# Shaping a minibinder's interface with a DUF6457 protein

The target was a DUF6457 domain-containing protein from Actinomycetes.

Target sequence: MNTLDAWTTHVCHALDLDPGSLDRDLLLDLTKEVAHGVARPAAPLTAFLVGLAAGREGGGAQEVRAACEVVARLALEWSEQGLAR

Starting minibinder: SNNDDYDPPELREKIRTASFLGLLIALLIIAAKNTGDGESRRKALETISPAAKEFIRLVREIVAAS

All structures and outcomes here were computed predictions of interface quality, with no experiment behind them.

## The N-terminal loop and the end of helix 1

The first mutant, N3H, ranked about level with the starting sequence. Asparagine and histidine at this binder loop position both only grazed target H36, so there was probably little to gain or lose. N3 was retained.

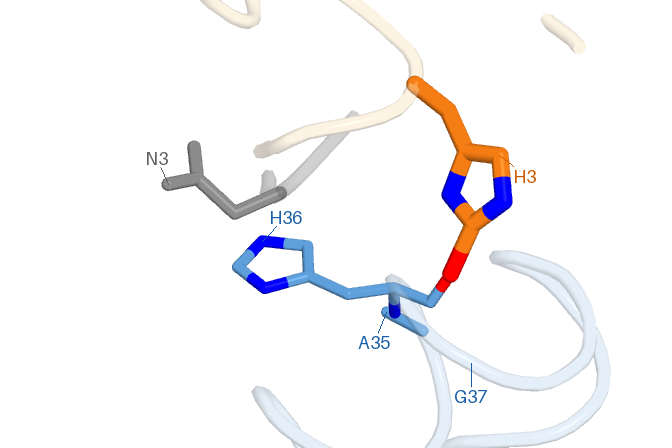
N3H near target A35, H36 and G37, with the old binder laid onto the new pose, the old side chain in gray, the new one in orange and target residues in blue. Throughout, dashed lines are the polar contacts of just the one model drawn; the description keeps to bonds found in a majority of the models.

A31K, toward the end of binder helix 1, gave a predicted gain. Alanine had made no lasting contact, whereas lysine lay against target L15 and formed a salt bridge with target D16. Its hydrocarbon stem and charged tip plausibly suited this pairing of a nonpolar and an acidic residue. This mutant became the parent sequence, the basis for subsequent mutations.

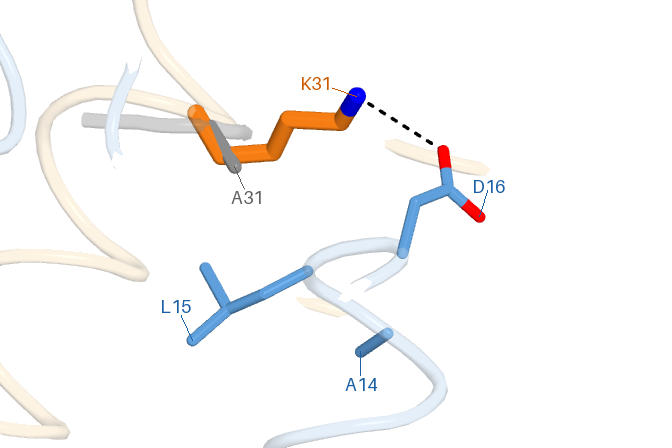
A31K beside target A14, L15 and D16.

Combining K31A with R60E made the modelled interface deteriorate. The return to alanine gave up the contacts with target L15 and D16, while position 60 in binder helix 2 engaged the target in neither form. Losing the lysine could account for the result, although R60E was never tested alone. K31 stayed.

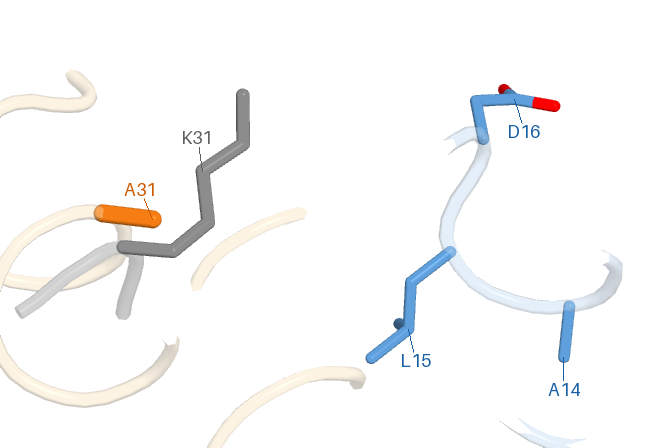
K31A beside target A14, L15 and D16.

## The helical core and its borders

L11V and L23Q, both in binder helix 1, together produced a large predicted loss. Position 11 remained at the fringe of target R40. Binder L23 had rested on target V50 and V64; glutamine instead met target L22 and A47 and hydrogen-bonded to the backbone of target S21. Binder L27 also lost target L15 and A54. A polar amide in a nonpolar patch was the likelier cause, though the mutations were not separated.

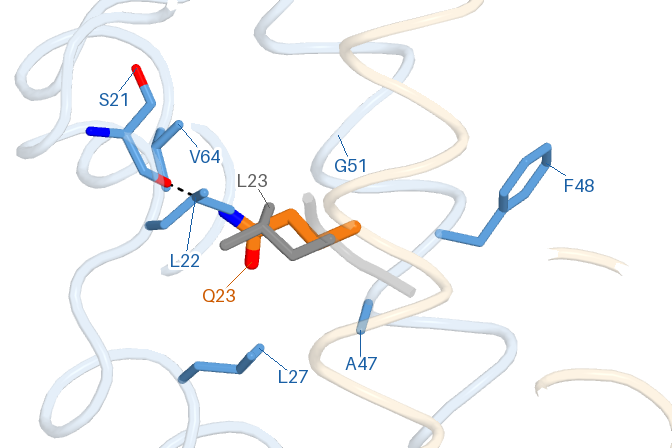
L23Q among target S21, L22, A47 and V64.

The A26M mutant ranked far lower than the parent sequence. In binder helix 1, alanine had fitted against target F48, G51 and L52, but with methionine the binder could not be placed reliably. A glycine such as target G51 lets a neighboring helix approach closely, which probably left no room for a long side chain.

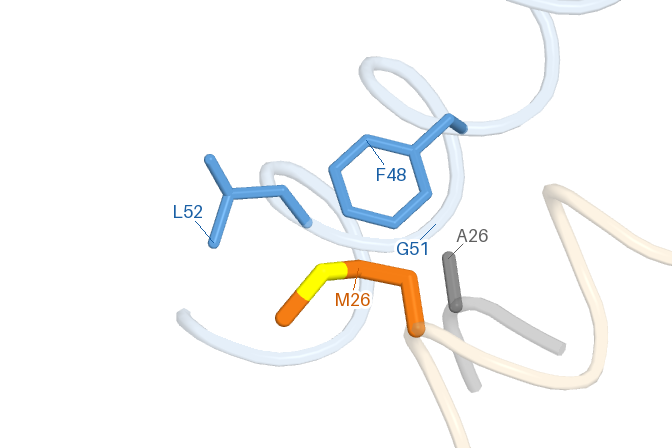
A26M with target F48, G51 and L52.

In binder helix 2, F55W was predicted to be harmless but no better. Phenylalanine had contacted target P44, and tryptophan spread onto target L45 and F48 as well. The site apparently accepted a larger ring without rewarding the extra coverage, and the parent sequence kept F55.

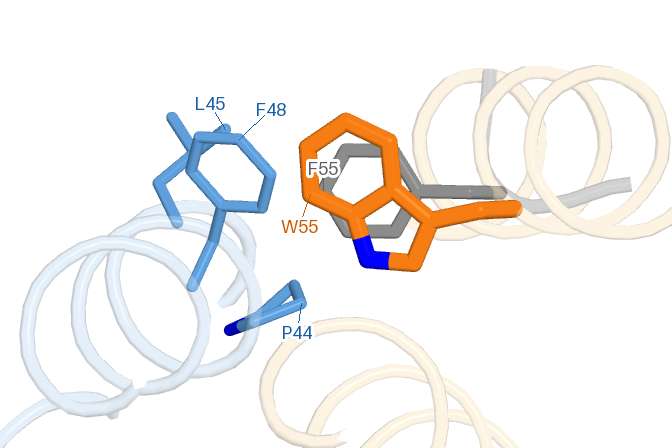
F55W against target P44, L45 and F48.

G22S, in the middle of binder helix 1, had a strongly negative predicted effect. Glycine had just skimmed target A47 and F48, and the serine mutant yielded no trustworthy arrangement of the complex. Sparse contacts at a glycine can reflect a gap too narrow for a side chain, as seemed likely here.

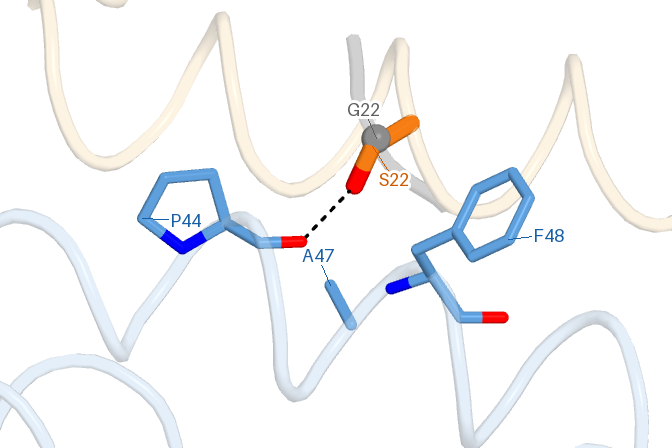
G22S with target P44, A47 and F48.

L11D ranked lower. Leucine, early in binder helix 1, had only brushed target R40, while aspartate formed a salt bridge with it, so the contacts did not explain the loss. Aspartate generally favors helices less than leucine and may have unsettled the binder's own structure.

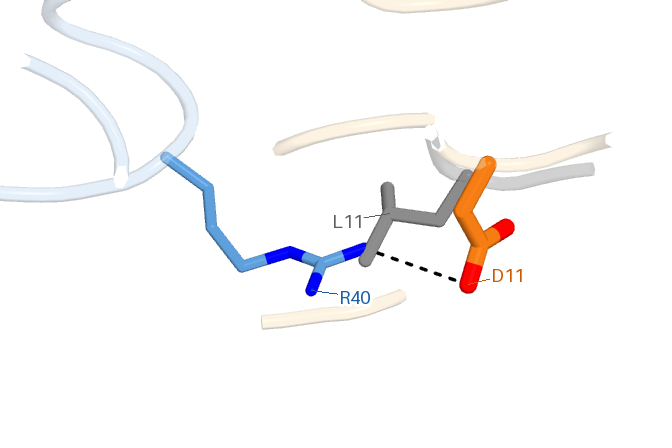
L11D next to target R40.

The helix 1 double mutant R16K and A26G left the ranking essentially unchanged and was not carried forward. Lysine preserved arginine's contact with target L28, while glycine kept only a faint touch on target F48, G51 and L52. Binder I25 and I29 picked up target F48 and L52, respectively, perhaps compensating, though binder K31 lost its salt bridge. Position 26 appeared to tolerate shrinking much better than growing.

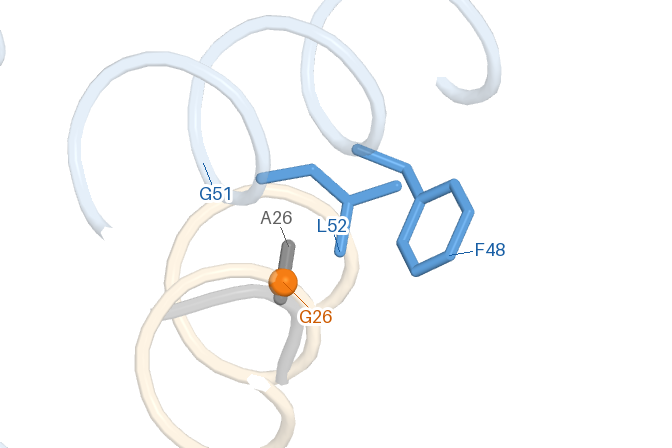
A26G facing target F48, G51 and L52.

L23Y was predicted to be harmful. Tyrosine kept leucine's contact with target V64 and exchanged target V50 for L27, A47 and G51. As in the mutant containing L23Q, the binder's own L27 parted from target L15 and A54, suggesting that the bulky ring disturbed neighboring packing.

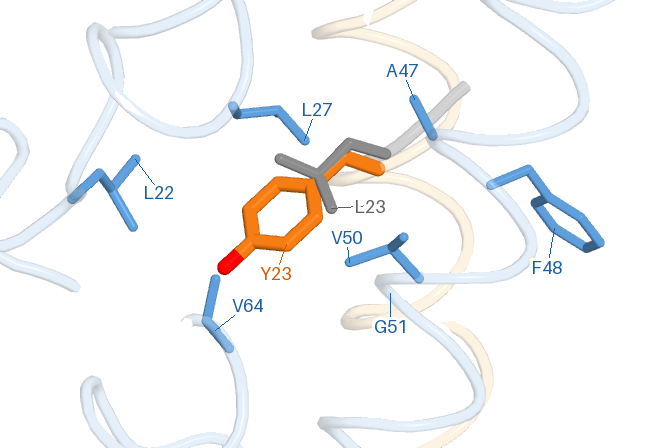
L23Y among target L27, A47, V50, G51 and V64.

With F55G, the modelled interface deteriorated sharply. Glycine offered nothing to replace the ring's contact with target P44, and the salt bridge from binder K31 to target D16 disappeared. Given that tryptophan had been tolerated, the position seemed to need nonpolar bulk, although glycine may also have loosened helix 2.

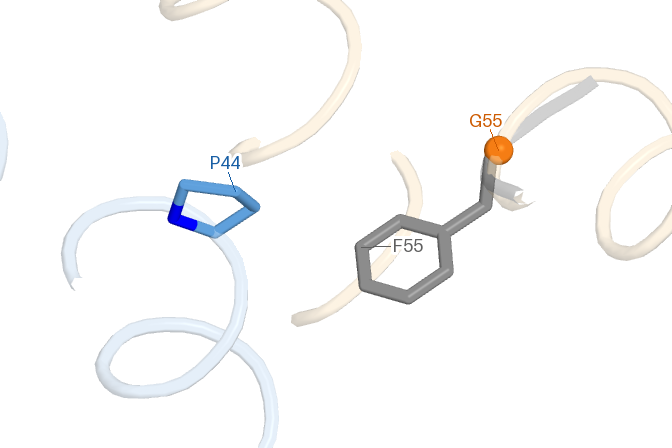
F55G opposite target P44.

G22A brought a predicted loss. The added methyl group pressed against target A47 and F48, which glycine had scarcely reached. As with serine, even a small side chain probably crowded the meeting point of the two helices. The parent sequence still carried only A31K.

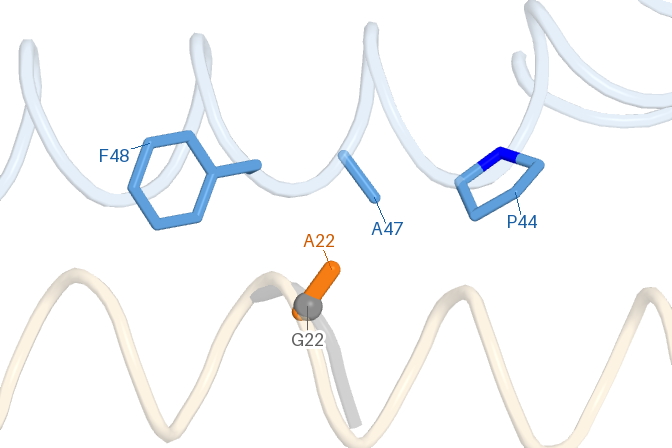
G22A facing target P44, A47 and F48.

## The patch around target L15

S40L, in binder helix 2, ranked higher. Serine had lacked a consistent partner, whereas leucine reached target L15 and D16, plausibly extending the nonpolar cover beside binder K31. Contacts along helix 1 shifted too: binder F20, L23 and L24 gained target L22, while binder L21 lost target W7 and binder L24 lost target T8 and V11. S40L joined the parent sequence.

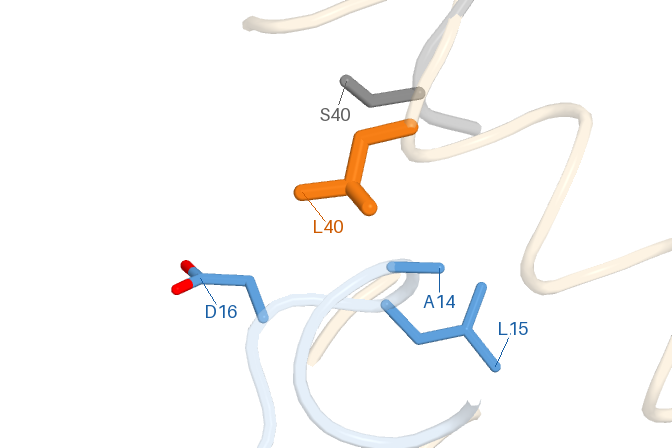
S40L beside target A14, L15 and D16.

The predicted effect of R16D with L28F, both in binder helix 1, was negative. Aspartate still touched target L28, as arginine had. At binder position 28, leucine had spanned target L15 and L17, but phenylalanine held only L15. Contacts elsewhere were both made and broken. Either the charge reversal or the rigid ring's fit could have been responsible.

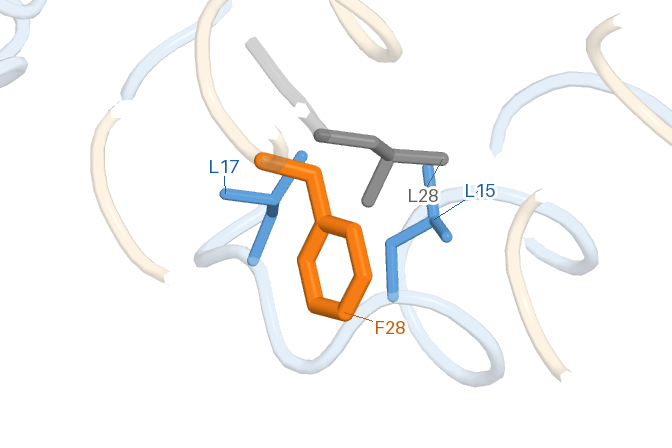
Binder L28F with target L15 and L17.

## The loops beside target R40 and P41

When D7A and S66D were introduced in loops at opposite ends of the binder, the modelled interface improved. Position 7 lost its salt bridge to target R40 but stayed in contact, while position 66 added target R40 to its existing partner, P41. Binder Y6 settled against target K32, A35 and H36 as binder D4 left K32. This loop rearrangement may have helped, but neither mutation could be credited alone. Both entered the parent sequence.

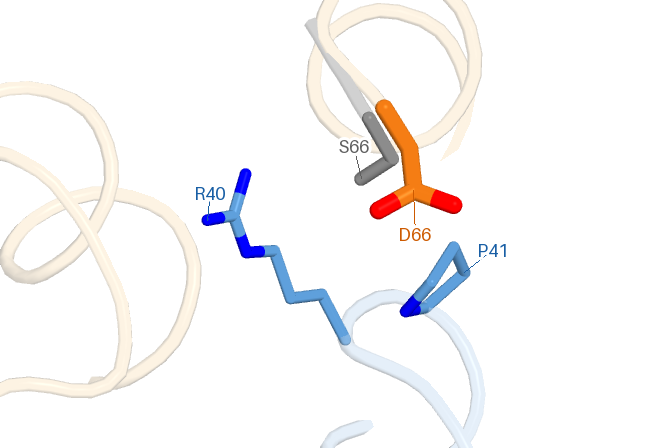
S66D near target R40 and P41.

D66Y was neutral in the predictions. Tyrosine maintained aspartate's contacts with target R40 and P41 and added target A39, suggesting that an acidic side chain was not essential at the binder's C terminus. D66 was kept.

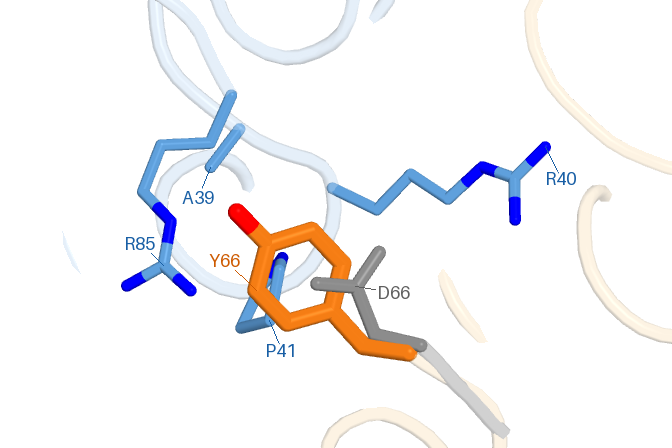
D66Y near target A39, R40, P41 and R85.

## The flank and center of the helical face

K43Y, in binder helix 2, ranked below the parent sequence. Lysine had made only glancing contact with target L15, while tyrosine lay against target H10 and A14 and hydrogen-bonded to H10. Meanwhile, binder I25 lost target F48 and binder L40 lost target D16. Those losses may have outweighed the new interactions.

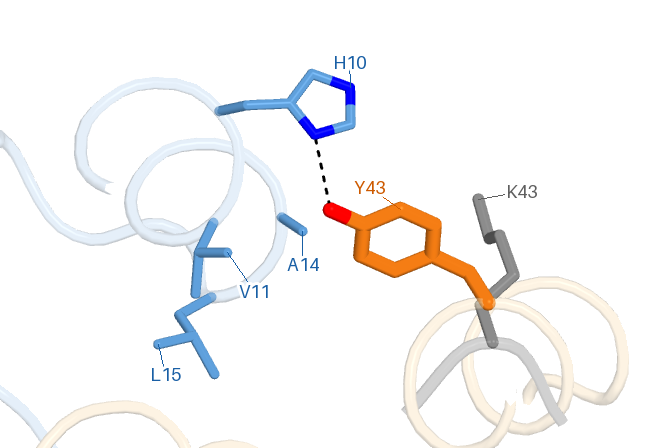
K43Y with target H10, V11, A14 and L15.

Pairing L27H with K43I led to a predicted loss. In binder helix 1, leucine had sat against target G51 and G59; histidine instead met target S21 and L22, hydrogen-bonding to S21. Isoleucine at binder position 43 gained target L15, but binder L28 lost target L15 and L17. The polar ring may have disrupted nonpolar packing, though its effect could not be separated from that of K43I.

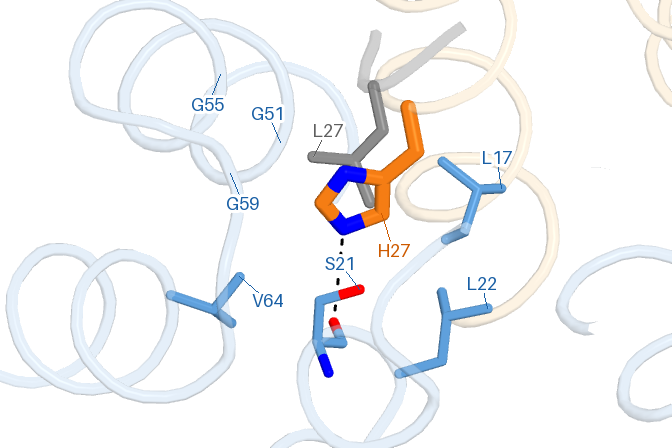
Binder L27H among target S21, L22, G51 and G59.

G22S, now made in the updated parent sequence, was predicted to be harmful. This time the complex could be modelled: where glycine had hardly touched the target, serine hydrogen-bonded to the backbone of target P44 and contacted A47 and F48. However, binder L23, I25 and V59 lost target A47, F48 and P44, respectively, consistent with a side chain wedging the surfaces apart.

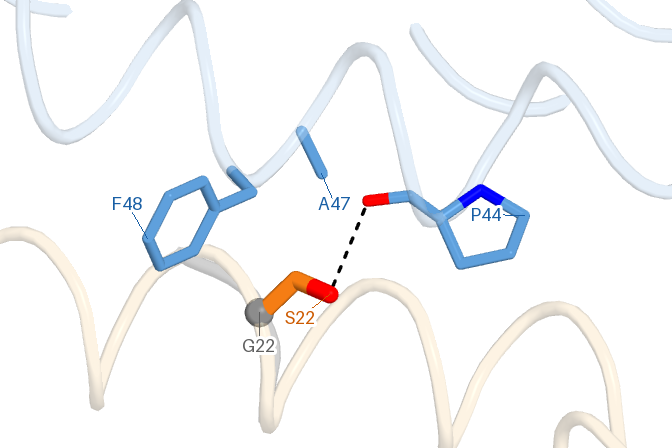
G22S against target P44, A47 and F48.

## The interface as a whole

The best design combined D7A, A31K, S40L and S66D. It ranked far higher than the starting sequence, and its interface was predicted with confidence.

Final minibinder: SNNDDYAPPELREKIRTASFLGLLIALLIIKAKNTGDGELRRKALETISPAAKEFIRLVREIVAAD

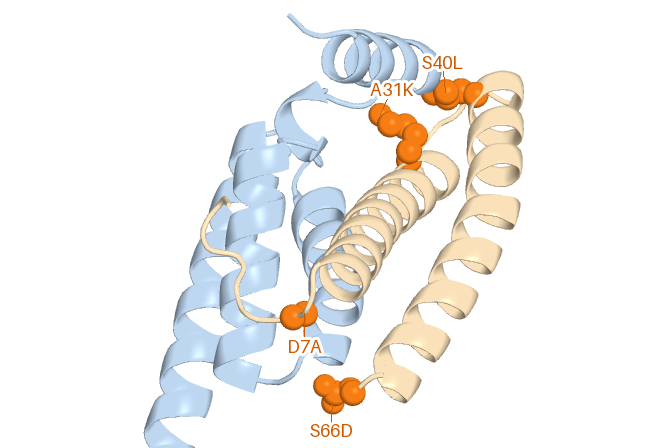
The whole final complex, with the target in pale blue, the binder in pale orange and side chains that differ from the start as orange spheres.

The predictions favored a closely fitting, mostly nonpolar helix 1 against target A47, F48, G51 and L52. That meant glycine at binder position 22, alanine or possibly glycine at 26, and leucine at 23. Leucines at binder positions 27 and 28 also appeared preferable, on the weaker evidence of double mutants. On helix 2, a large aromatic residue at 55 was favored over target P44.

Around this core, the predictions rewarded covering target L15 and D16 with a long, positively charged side chain at binder position 31 and a nonpolar one at 40. Near target R40 and P41, they favored binder A7 and D66 as a pair, with tyrosine also tolerated at 66. They disfavored added bulk at binder positions 22 and 26, polar or aromatic replacements at 23, aspartate at 11, tyrosine at 43 and removal of the ring at 55. New hydrogen bonds brought no predicted benefit in mutants that also gave up core packing.